# Computational notebook: substitutions in a minibinder against a DUF6922 domain-containing protein

The target was a DUF6922 domain-containing protein from Chloroflexota, and the sequence used may be only one domain of it.

Target sequence: MRDEASDAEIPISTCWLFPEYNFDLMTAEEFFPVIVERILNRGSWAEIRWLLNRYERERIAAWVQRHGYRRLDKRALHYWCWMLGIQAVHKPPWEIESQAIQ

The site was mostly helical. It combined aromatic residues (Trp45, Tyr79, Trp80, Trp82), nonpolar ones (Leu52, Met83, Leu84) and basic ones (Arg49, Arg57, Lys74, Arg75), with a short loop at Gly43 and Ser44.

The binder was a 94-residue minibinder that met this site mainly through its helices 2 and 5.

Starting sequence: QLSVSKLSDEQAVSLMQKLQAGDDLAVIDFFEEAEAEAEAAGVTEEELKKAAVEEAGYTEEELEDFEGMPKEMLYAMNQMRLLQKMYDDYVAAQ

Computed backbone of the complex, before any changes:
């Protein structure tokens, strides 16, 4: 049998990020949204480098722009908007209005 | 002292230009190497929090929003803020 476990499609070091999934059944193509969320929030530099090499930069940036406000921690959102050149992210309308009321 | 603070203005601008051109990996490589140097030099979390205020320009309120931040992320955030400041100062001086 080939040594496929040592050539995991998704870095084995990330398996702790996906406790609700069977890691052996995950694919990078089908699990893009959850993989990008978890690695951008909590990934090591090596895992982040893998992410940026595995997916198009534009696809990651589009995900952050559309979903990052809800899905990323404040600090991760701030950092990745800076890193990816994102100037504005989608926010729910009630979040924008609640900031203005005070 | 933060590794970005050791860059010349030309080097800081060059790094920011790479970031603006989409060369994220070059910036990440620099930040990773700078973090490794800080670890080898024994930089503590308390020193990083002090540098966040004194060198990177974070307010104490901003640091509260980042409560519980791993030391590695605090280091990266300090470098990010300082690099952006050096670039902005360069642009303003043109």
């Amino acid at each position: 049998m080939r040594d496929e476990a040592s050539d995991a499609e998704i870095p084995i070091s990330t398996c702790w990020l996906f406790p609700e999934y069977n890691f052996d059944l995950m694919t990078a193509e089908e699990f893009f949204p959850v993989i990008v969320e978890r690695i951008l929030n909590r990934g090591s530099w090596a895992e982040i480098r893998w992410l940026l090499n595995r997916y198009e930069r534009e696809r990651i940036a589009a995900w952050v722009q559309r979903h990052g406000y809800r899905r990323l921690d404040k600090r991760a959102l701030h950092y990745w908007c800076w890193m990816l050149g994102i100037q504005a992210v989608h926010k729910p309308p009630w979040e924008i209005e609640s900031q203005a009321i005070q | 002292q933060l590794s970005v603070s050791k860059l010349s203005d030309e080097q800081a601008v060059s790094l920011m230009q790479k970031l603006q051109a989409g060369d994220d990996l070059a910036v990440i490589d620099f930040f990773e190497e700078a973090e490794a140097e800080a670890e080898a030099a024994g930089v503590t979390e308390e020193e990083l929090k002090k540098a966040a205020v004194e060198e990177a320009g974070y307010t104490e309120e901003e640091l509260e929003d980042f409560e519980g931040m791993p030391k590695e992320m605090l280091y990266a955030m300090n470098q990010m803020r300082l690099l952006q400041k050096m670039y902005d100062d360069y642009v303003a001086a043109q």

Both the structures and the binding outcomes here were computed, the outcomes being scored from predicted interfaces; nothing was measured. Each variant was built on the parent sequence, meaning the best design so far, and replaced it only if predicted to bind better.

## 1. D24I

The D24I variant was predicted to associate with the target more readily than the parent sequence, and was carried forward. Asp24, in binder helix 2, had touched target Arg57 and Met83 and formed a salt bridge with Arg57. Ile24 gave up that charge pairing but kept both neighbors and added target Leu84. A nonpolar side chain probably suited Met83 and Leu84 better than an acid.

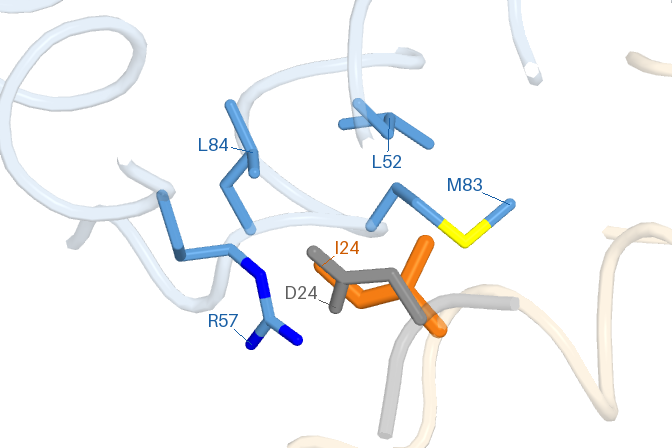
Close-up of D24I, with the old side chain gray, the new one orange and target residues Leu52, Arg57, Met83 and Leu84 blue. Throughout, dashed lines are the polar contacts of just the one model drawn; the text follows the consensus of the predictions, so the two can differ.

## 2. G22Y

With G22Y made in the binder, predicted binding to the target went down. Gly22 sat in a loop, where its backbone hydrogen-bonded to target Arg57. Tyr22 lay against Arg57 instead, and the backbone bond was gone. The bulk of tyrosine may have been incompatible with that close backbone approach.

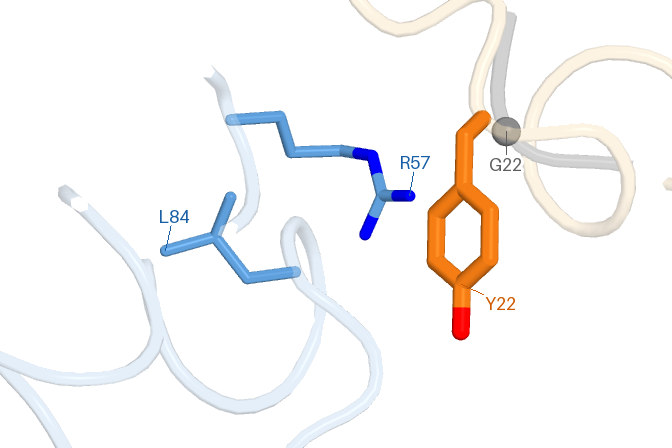
Close-up of G22Y with target residues Arg57 and Leu84.

## 3. E32D, M69Q and M77Y

For E32D, M69Q and M77Y together, modelled target engagement improved relative to the parent sequence, and all three were carried forward. In helix 2, Asp32 kept the salt bridge with target Arg49 and the contact with Trp45. In a loop, Met69 left target Arg75, and Gln69 made only slight contact with Asp73. In helix 5, Met77 had touched Arg75; Tyr77 reached Arg75, Ala76 and Tyr79 and hydrogen-bonded to the backbone of Ala76. Tyrosine's aromatic ring and hydroxyl may have helped, but the shares of the three were not separated.

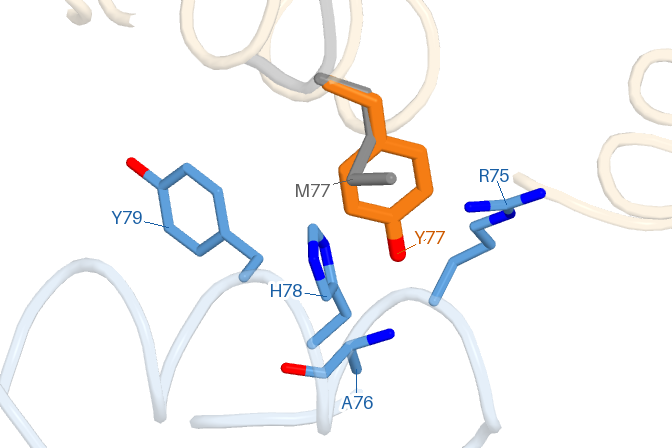
Close-up of M77Y with target residues Arg75, Ala76, His78 and Tyr79.

## 4. I28V and E35Y

The thing to know about I28V with E35Y, both in helix 2, was that the pair greatly weakened the predicted interaction with the target. Ile28 had touched target Trp45 and Arg49; the smaller Val28 kept only Trp45. Glu35 had hydrogen-bonded to Trp45, while Tyr35 found no lasting partner. Phe31 also lost Tyr79 and Trp82. Losing the polar partner for Trp45 may have contributed.

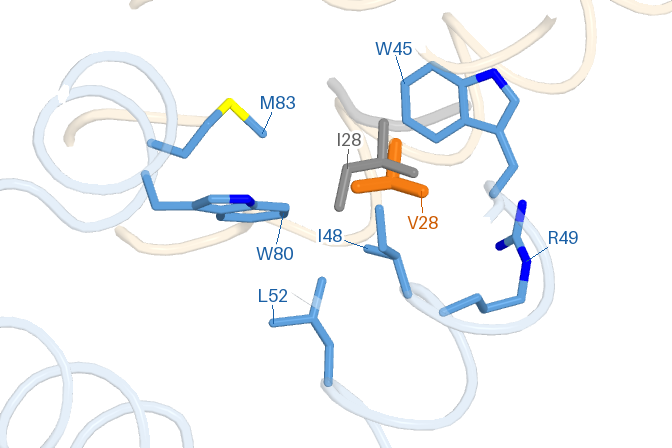
Close-up of I28V with target residues Trp45, Ile48, Arg49, Leu52, Trp80 and Met83.

## 5. I24L, I28L and D32E

It was through I24L, I28L and D32E, all in helix 2, that the binder was modified next, and its predicted affinity for the target fell. Leu24 exchanged target Leu84 for Leu52. Leu28 exchanged Arg49 for Ile48, Leu52 and Met83, while keeping Trp45. Glu32 retained its salt bridge with Arg49. Nonpolar contact was largely preserved, so the contacts did not explain the drop.

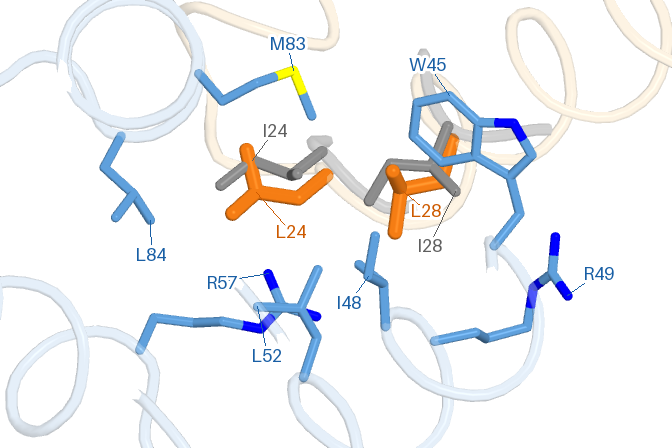
Close-up of I28L and I24L with target residues Trp45, Ile48, Arg49, Leu52, Arg57, Met83 and Leu84.

## 6. L25K, E35I and Y77F

The L25K, E35I and Y77F variant was predicted to associate with the target far less readily than the parent sequence. In helix 2, Leu25 had rested on target Arg49 and Leu52; Lys25 held neither. Ile35 touched Trp45 but could not replace the hydrogen bond from Glu35. In helix 5, Phe77 kept the ring contacts of Tyr77 without its bond to the backbone of Ala76. Lysine's positive charge was probably unwelcome near Arg49, though the three changes were not tested apart.

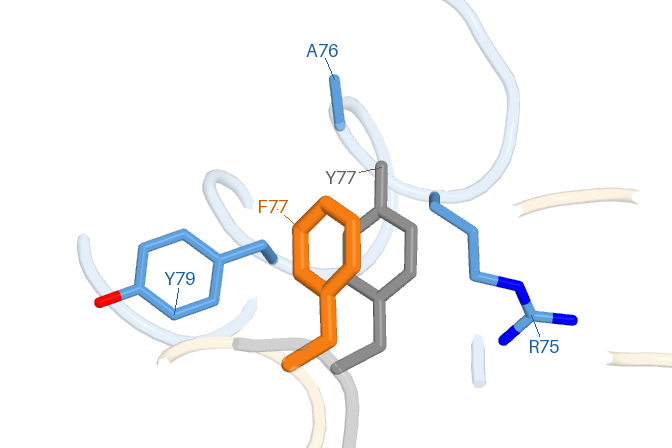
Close-up of Y77F with target residues Arg75, Ala76 and Tyr79.

## 7. M16K, L19I and E62K

With M16K, L19I and E62K made in the binder, predicted binding to the target went down sharply. In helix 1, Met16 had touched target Trp82, and Leu19 had touched Trp82 and Met83. Glu62, in helix 4, had lain only loosely near Arg75. The variant's placement could not be modelled reliably, so its new contacts were unknown. Charged Lys16 may have fitted poorly beside Trp82.

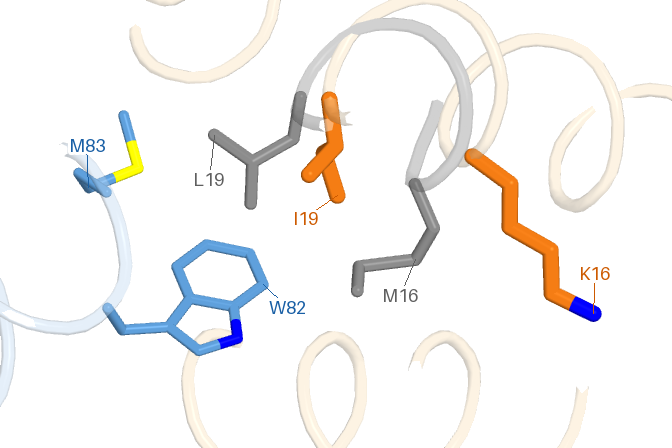
Close-up of L19I and M16K with target residues Trp82 and Met83.

## 8. I24F and E35L

For I24F with E35L, both in helix 2, modelled target engagement was much reduced relative to the parent sequence. Phe24 gained target Leu52 but lost Leu84, keeping Arg57 and Met83. Leu35 touched Trp45 without the hydrogen bond that Glu35 had made. Elsewhere, Asp65 lost its salt bridge with Lys74, and Tyr77 its bond to the backbone of Ala76. The missing polar contacts may have mattered, but neither substitution could be singled out.

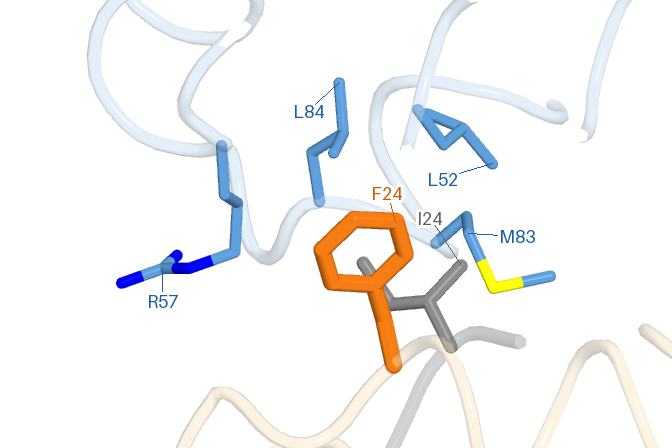
Close-up of I24F with target residues Leu52, Arg57, Met83 and Leu84.

## 9. I28F, F31L and E62H

The thing to know about I28F, F31L and E62H was that together they strongly weakened the predicted interaction with the target. In helix 2, Ile28 had met target Trp45 and Arg49, and Phe31 had met Trp45, Tyr79 and Trp82. Glu62, in helix 4, had little contact. No trustworthy placement emerged for the variant. The altered side-chain sizes in helix 2 may have disturbed the fit.

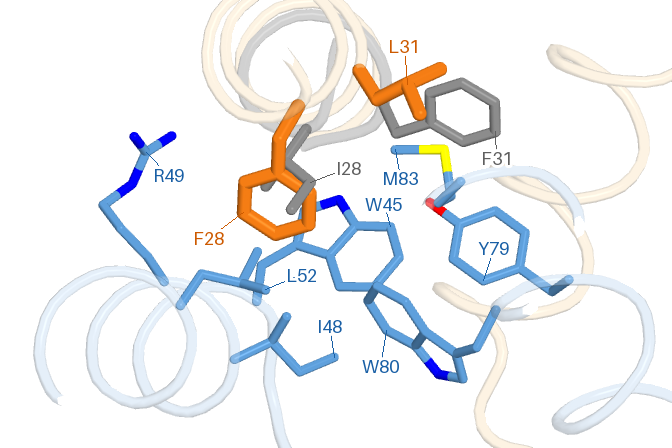
Close-up of I28F and F31L with target residues Trp45, Ile48, Arg49, Leu52, Tyr79, Trp80 and Met83.

## 10. I24M and M80H

It was through I24M and M80H that the binder was modified, and its predicted affinity for the target fell. In helix 2, Met24 kept target Arg57, Met83 and Leu84 and added Leu52. In helix 5, His80 kept Tyr79 and Trp82 but lost the contact Met80 had made with His78. The more polar histidine may have suited this aromatic patch less well.

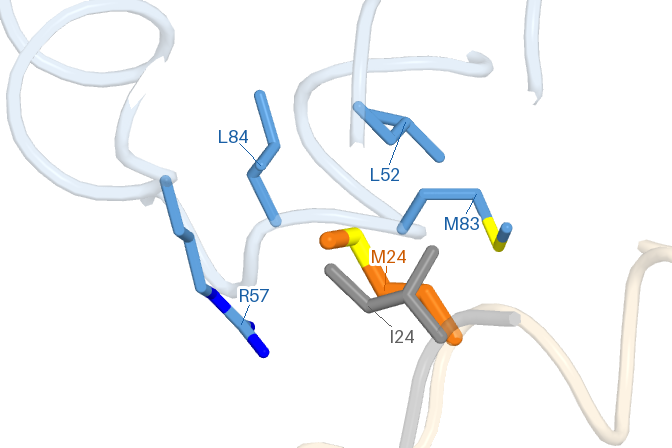
Close-up of I24M with target residues Leu52, Arg57, Met83 and Leu84.

## 11. I28F, D65R and A76Q

The I28F, D65R and A76Q variant was predicted to associate with the target far less readily than the parent sequence. Ile28 had touched target Trp45 and Arg49 from helix 2. Asp65, in helix 4, had formed salt bridges with Lys74 and Arg75, and Ala76, in helix 5, had met Trp45 and Tyr79. The new placement was too uncertain to read. Arg65 would have put positive charge near two basic target residues, a likely source of repulsion.

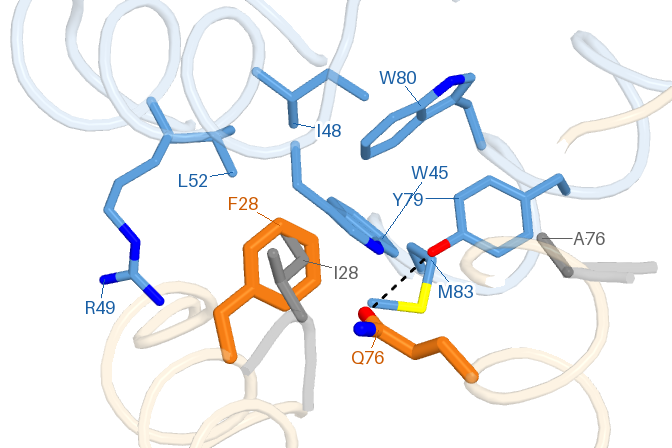
Close-up of I28F and A76Q with target residues Trp45, Ile48, Arg49, Leu52, Tyr79, Trp80 and Met83.

## 12. F31L and Y77R

With F31L and Y77R made in the binder, predicted binding to the target went down sharply. Phe31, in helix 2, had met target Trp45, Tyr79 and Trp82. Tyr77, in helix 5, had met Arg75, Ala76 and Tyr79 and bonded to the backbone of Ala76. The variant's position was not dependable. Arg77 may have been repelled by target Arg75.

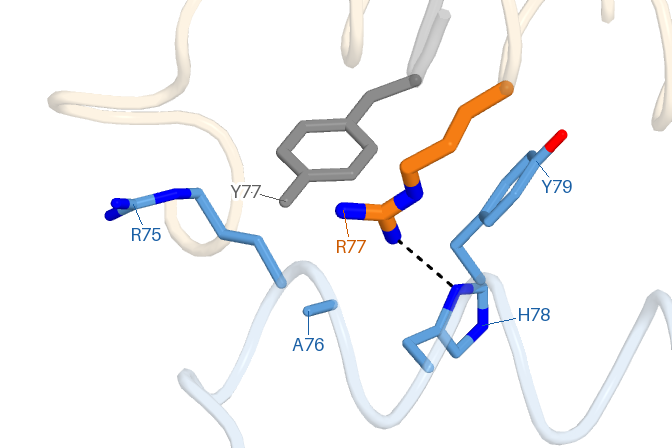
Close-up of Y77R with target residues Arg75, Ala76, His78 and Tyr79.

## 13. D32E and E72H

For D32E with E72H, modelled target engagement improved relative to the parent sequence, and both were carried forward. In helix 2, Glu32 preserved the contact with target Trp45 and the salt bridge with Arg49. In helix 5, Glu72 had made no lasting contact; His72 hydrogen-bonded to the backbone of Gly43 and touched Ser44 and Trp45. Neighboring Met73 also gained Trp45 and Tyr79. The new polar and aromatic contacts of His72 were a plausible reason, although the two changes came together.

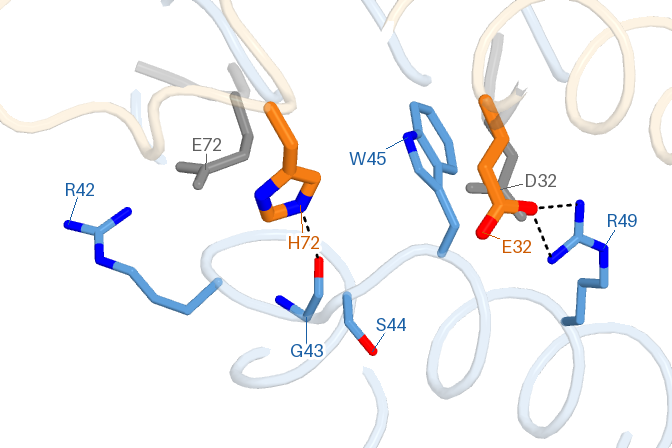
Close-up of D32E and E72H with target residues Arg42, Gly43, Ser44, Trp45 and Arg49.

## 14. M73W

The thing to know about M73W was that it weakened the predicted interaction with the target. Met73, in helix 5, had touched target Trp45 and Tyr79. Trp73 kept Tyr79, lost Trp45, and gained Trp80 and Asn41, including a hydrogen bond to the backbone of Asn41. Tryptophan was perhaps too large to keep the original fit.

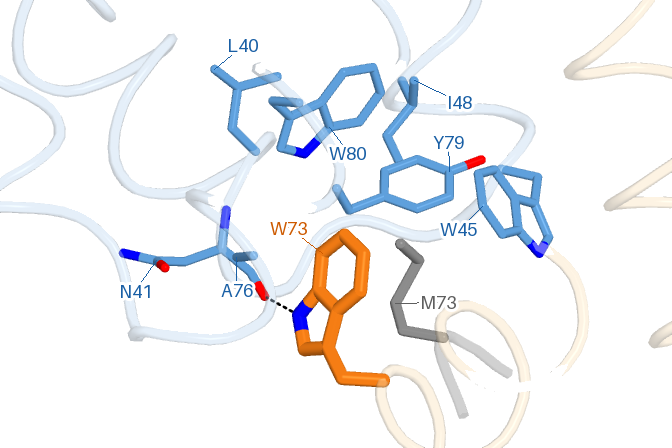
Close-up of M73W with target residues Leu40, Asn41, Trp45, Ile48, Ala76, Tyr79 and Trp80.

## 15. D65A

It was through D65A that the binder was modified, and its predicted affinity for the target fell. Asp65, in helix 4, had touched target Lys74 and Arg75 and formed a salt bridge with Arg75. Ala65 kept only a contact with Arg75. Loss of the negative charge beside two basic residues was the likely reason.

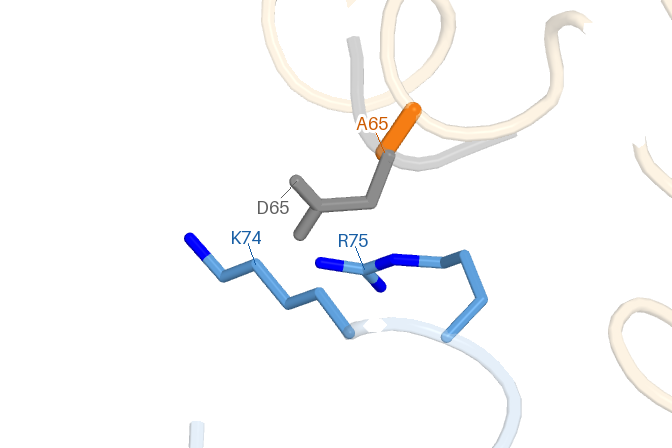
Close-up of D65A with target residues Lys74 and Arg75.

## 16. F31L, Q69P and L83F

The F31L, Q69P and L83F variant was predicted to associate with the target less readily than the parent sequence. In helix 2, Leu31 met target Trp45 and Tyr79 but lost the Trp82 contact of Phe31. In the loop, Pro69 touched Arg75 but gave up the hydrogen bond Gln69 had made to Asp73. In helix 5, Phe83 stayed on Trp82, as Leu83 had. Glu35 also lost its bond to Trp45. Proline's lack of a polar side chain may have played a part.

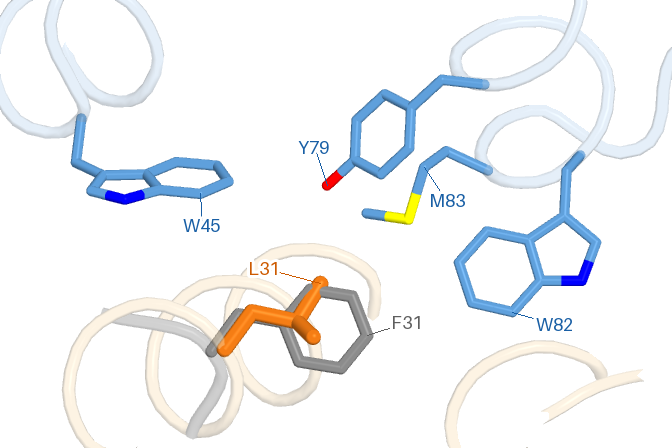
Close-up of F31L with target residues Trp45, Tyr79, Trp82 and Met83.

## 17. F31N, D65E and Y77W

With F31N, D65E and Y77W made in the binder, predicted binding to the target went down. In helix 2, Asn31 hydrogen-bonded to target Tyr79 and touched Trp45, but lost Trp82. In helix 4, Glu65 kept the charge of Asp65 yet held neither Lys74 nor Arg75. In helix 5, Trp77 left Arg75, Ala76 and Tyr79 for His78 and Trp82. The longer acid may have fitted less well at position 65, though no single change could be blamed.

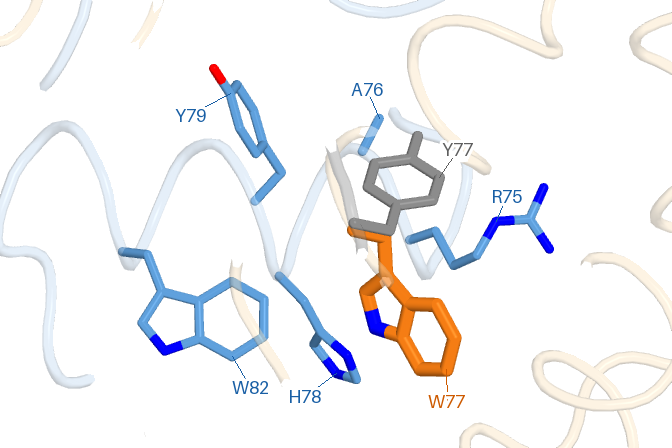
Close-up of Y77W with target residues Arg75, Ala76, His78, Tyr79 and Trp82.

## 18. L19F, I24F and A76V

For L19F, I24F and A76V together, modelled target engagement was much reduced relative to the parent sequence. Phe19, in helix 1, and Val76, in helix 5, kept their predecessors' contacts: target Trp82 and Met83 for the first, Trp45 and Tyr79 for the second. Phe24, in helix 2, lost Leu52. His72 and Met73 both came away from Trp45. The added bulk may have disturbed the packing, but its source was unresolved.

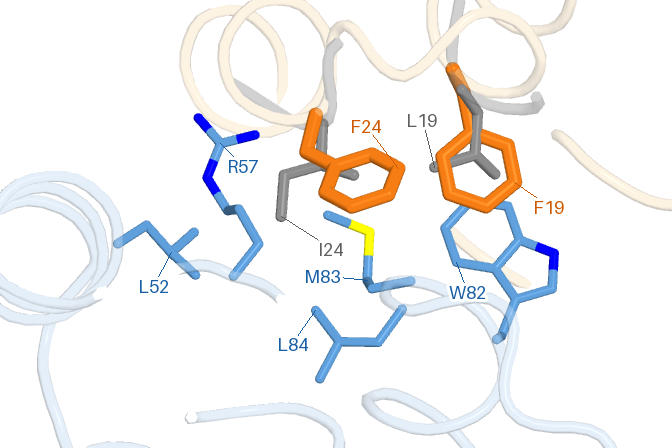
Close-up of I24F and L19F with target residues Leu52, Arg57, Trp82, Met83 and Leu84.

## 19. M80K

The thing to know about M80K was that it greatly weakened the predicted interaction with the target. Met80, in helix 5, had touched target Tyr79 and Trp82. The whole binding pose shifted: Lys80 hydrogen-bonded to the backbone of Gly43 and met Trp45 and Tyr79, but Trp82 was lost. Phe31 also left Tyr79 and Trp82, and Glu35 lost its bond to Trp45. A charged side chain was probably a poor substitute for methionine in this aromatic patch.

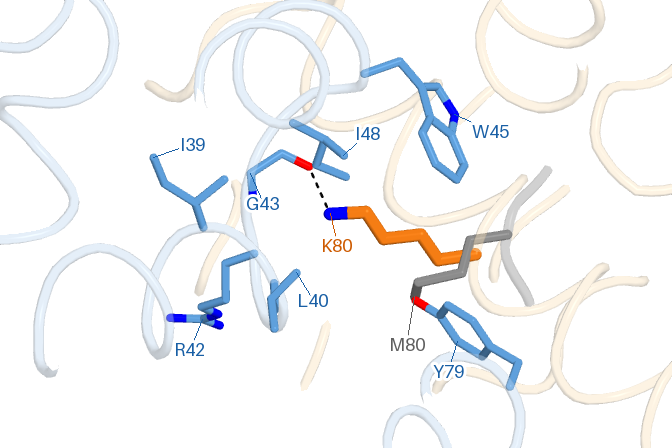
Close-up of M80K, the old binder laid onto the new pose, with target residues Ile39, Leu40, Arg42, Gly43, Trp45, Ile48 and Tyr79.

## Final design

The best design overall was the D32E and E72H variant. Relative to the start it carried D24I, M69Q, E72H and M77Y, with position 32 back to glutamate. It was predicted to bind far better than the starting design, through a confidently modelled interface.

Final sequence: QLSVSKLSDEQAVSLMQKLQAGDILAVIDFFEEAEAEAEAAGVTEEELKKAAVEEAGYTEEELEDFEGQPKHMLYAYNQMRLLQKMYDDYVAAQ

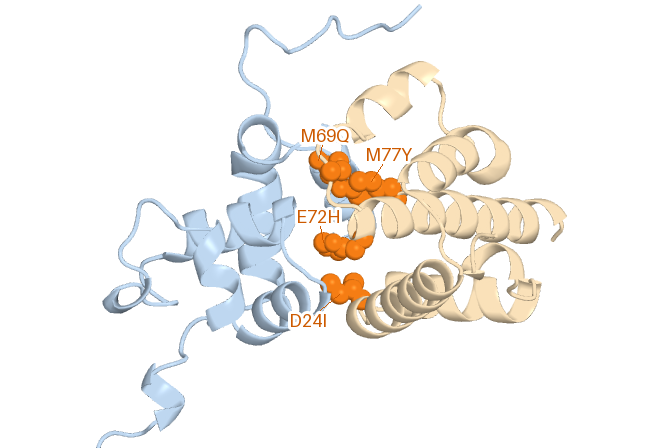
The whole final complex, with the target pale blue, the binder pale orange and the side chains that differ from the start shown as orange spheres.

## What this target wants from a binder

The predictions favored a nonpolar helix 2 face edged with acids. Position 24 preferred isoleucine to aspartate; leucine, phenylalanine and methionine did worse there, but always alongside other changes. Ile28 and Phe31 met the target's aromatic residues, and every variant altering them was predicted to be weaker, again in combinations. Glu35 was best kept for its hydrogen bond to target Trp45. At position 32 either acid maintained the salt bridge with Arg49, so the choice between them stayed open.

On helix 5, Met73 and Met80 filled the aromatic patch. Tryptophan at 73 and lysine at 80 each did worse when tested alone. Tyrosine at 77 and histidine at 72 arrived in improved combinations and offered aromatic contact plus hydrogen bonding, though their separate shares were unproven. Ala76 was best left small.

Near target Lys74 and Arg75, the predictions favored aspartate at 65: removing its charge was harmful on its own, and glutamate or arginine appeared only in weaker combinations. Gly22 was best left as glycine, preserving its backbone bond to Arg57.

The things to avoid were positive charge near the basic residues or within the aromatic patch, and extra bulk where the fit was already close. Nonpolar contact alone did not guarantee a better prediction.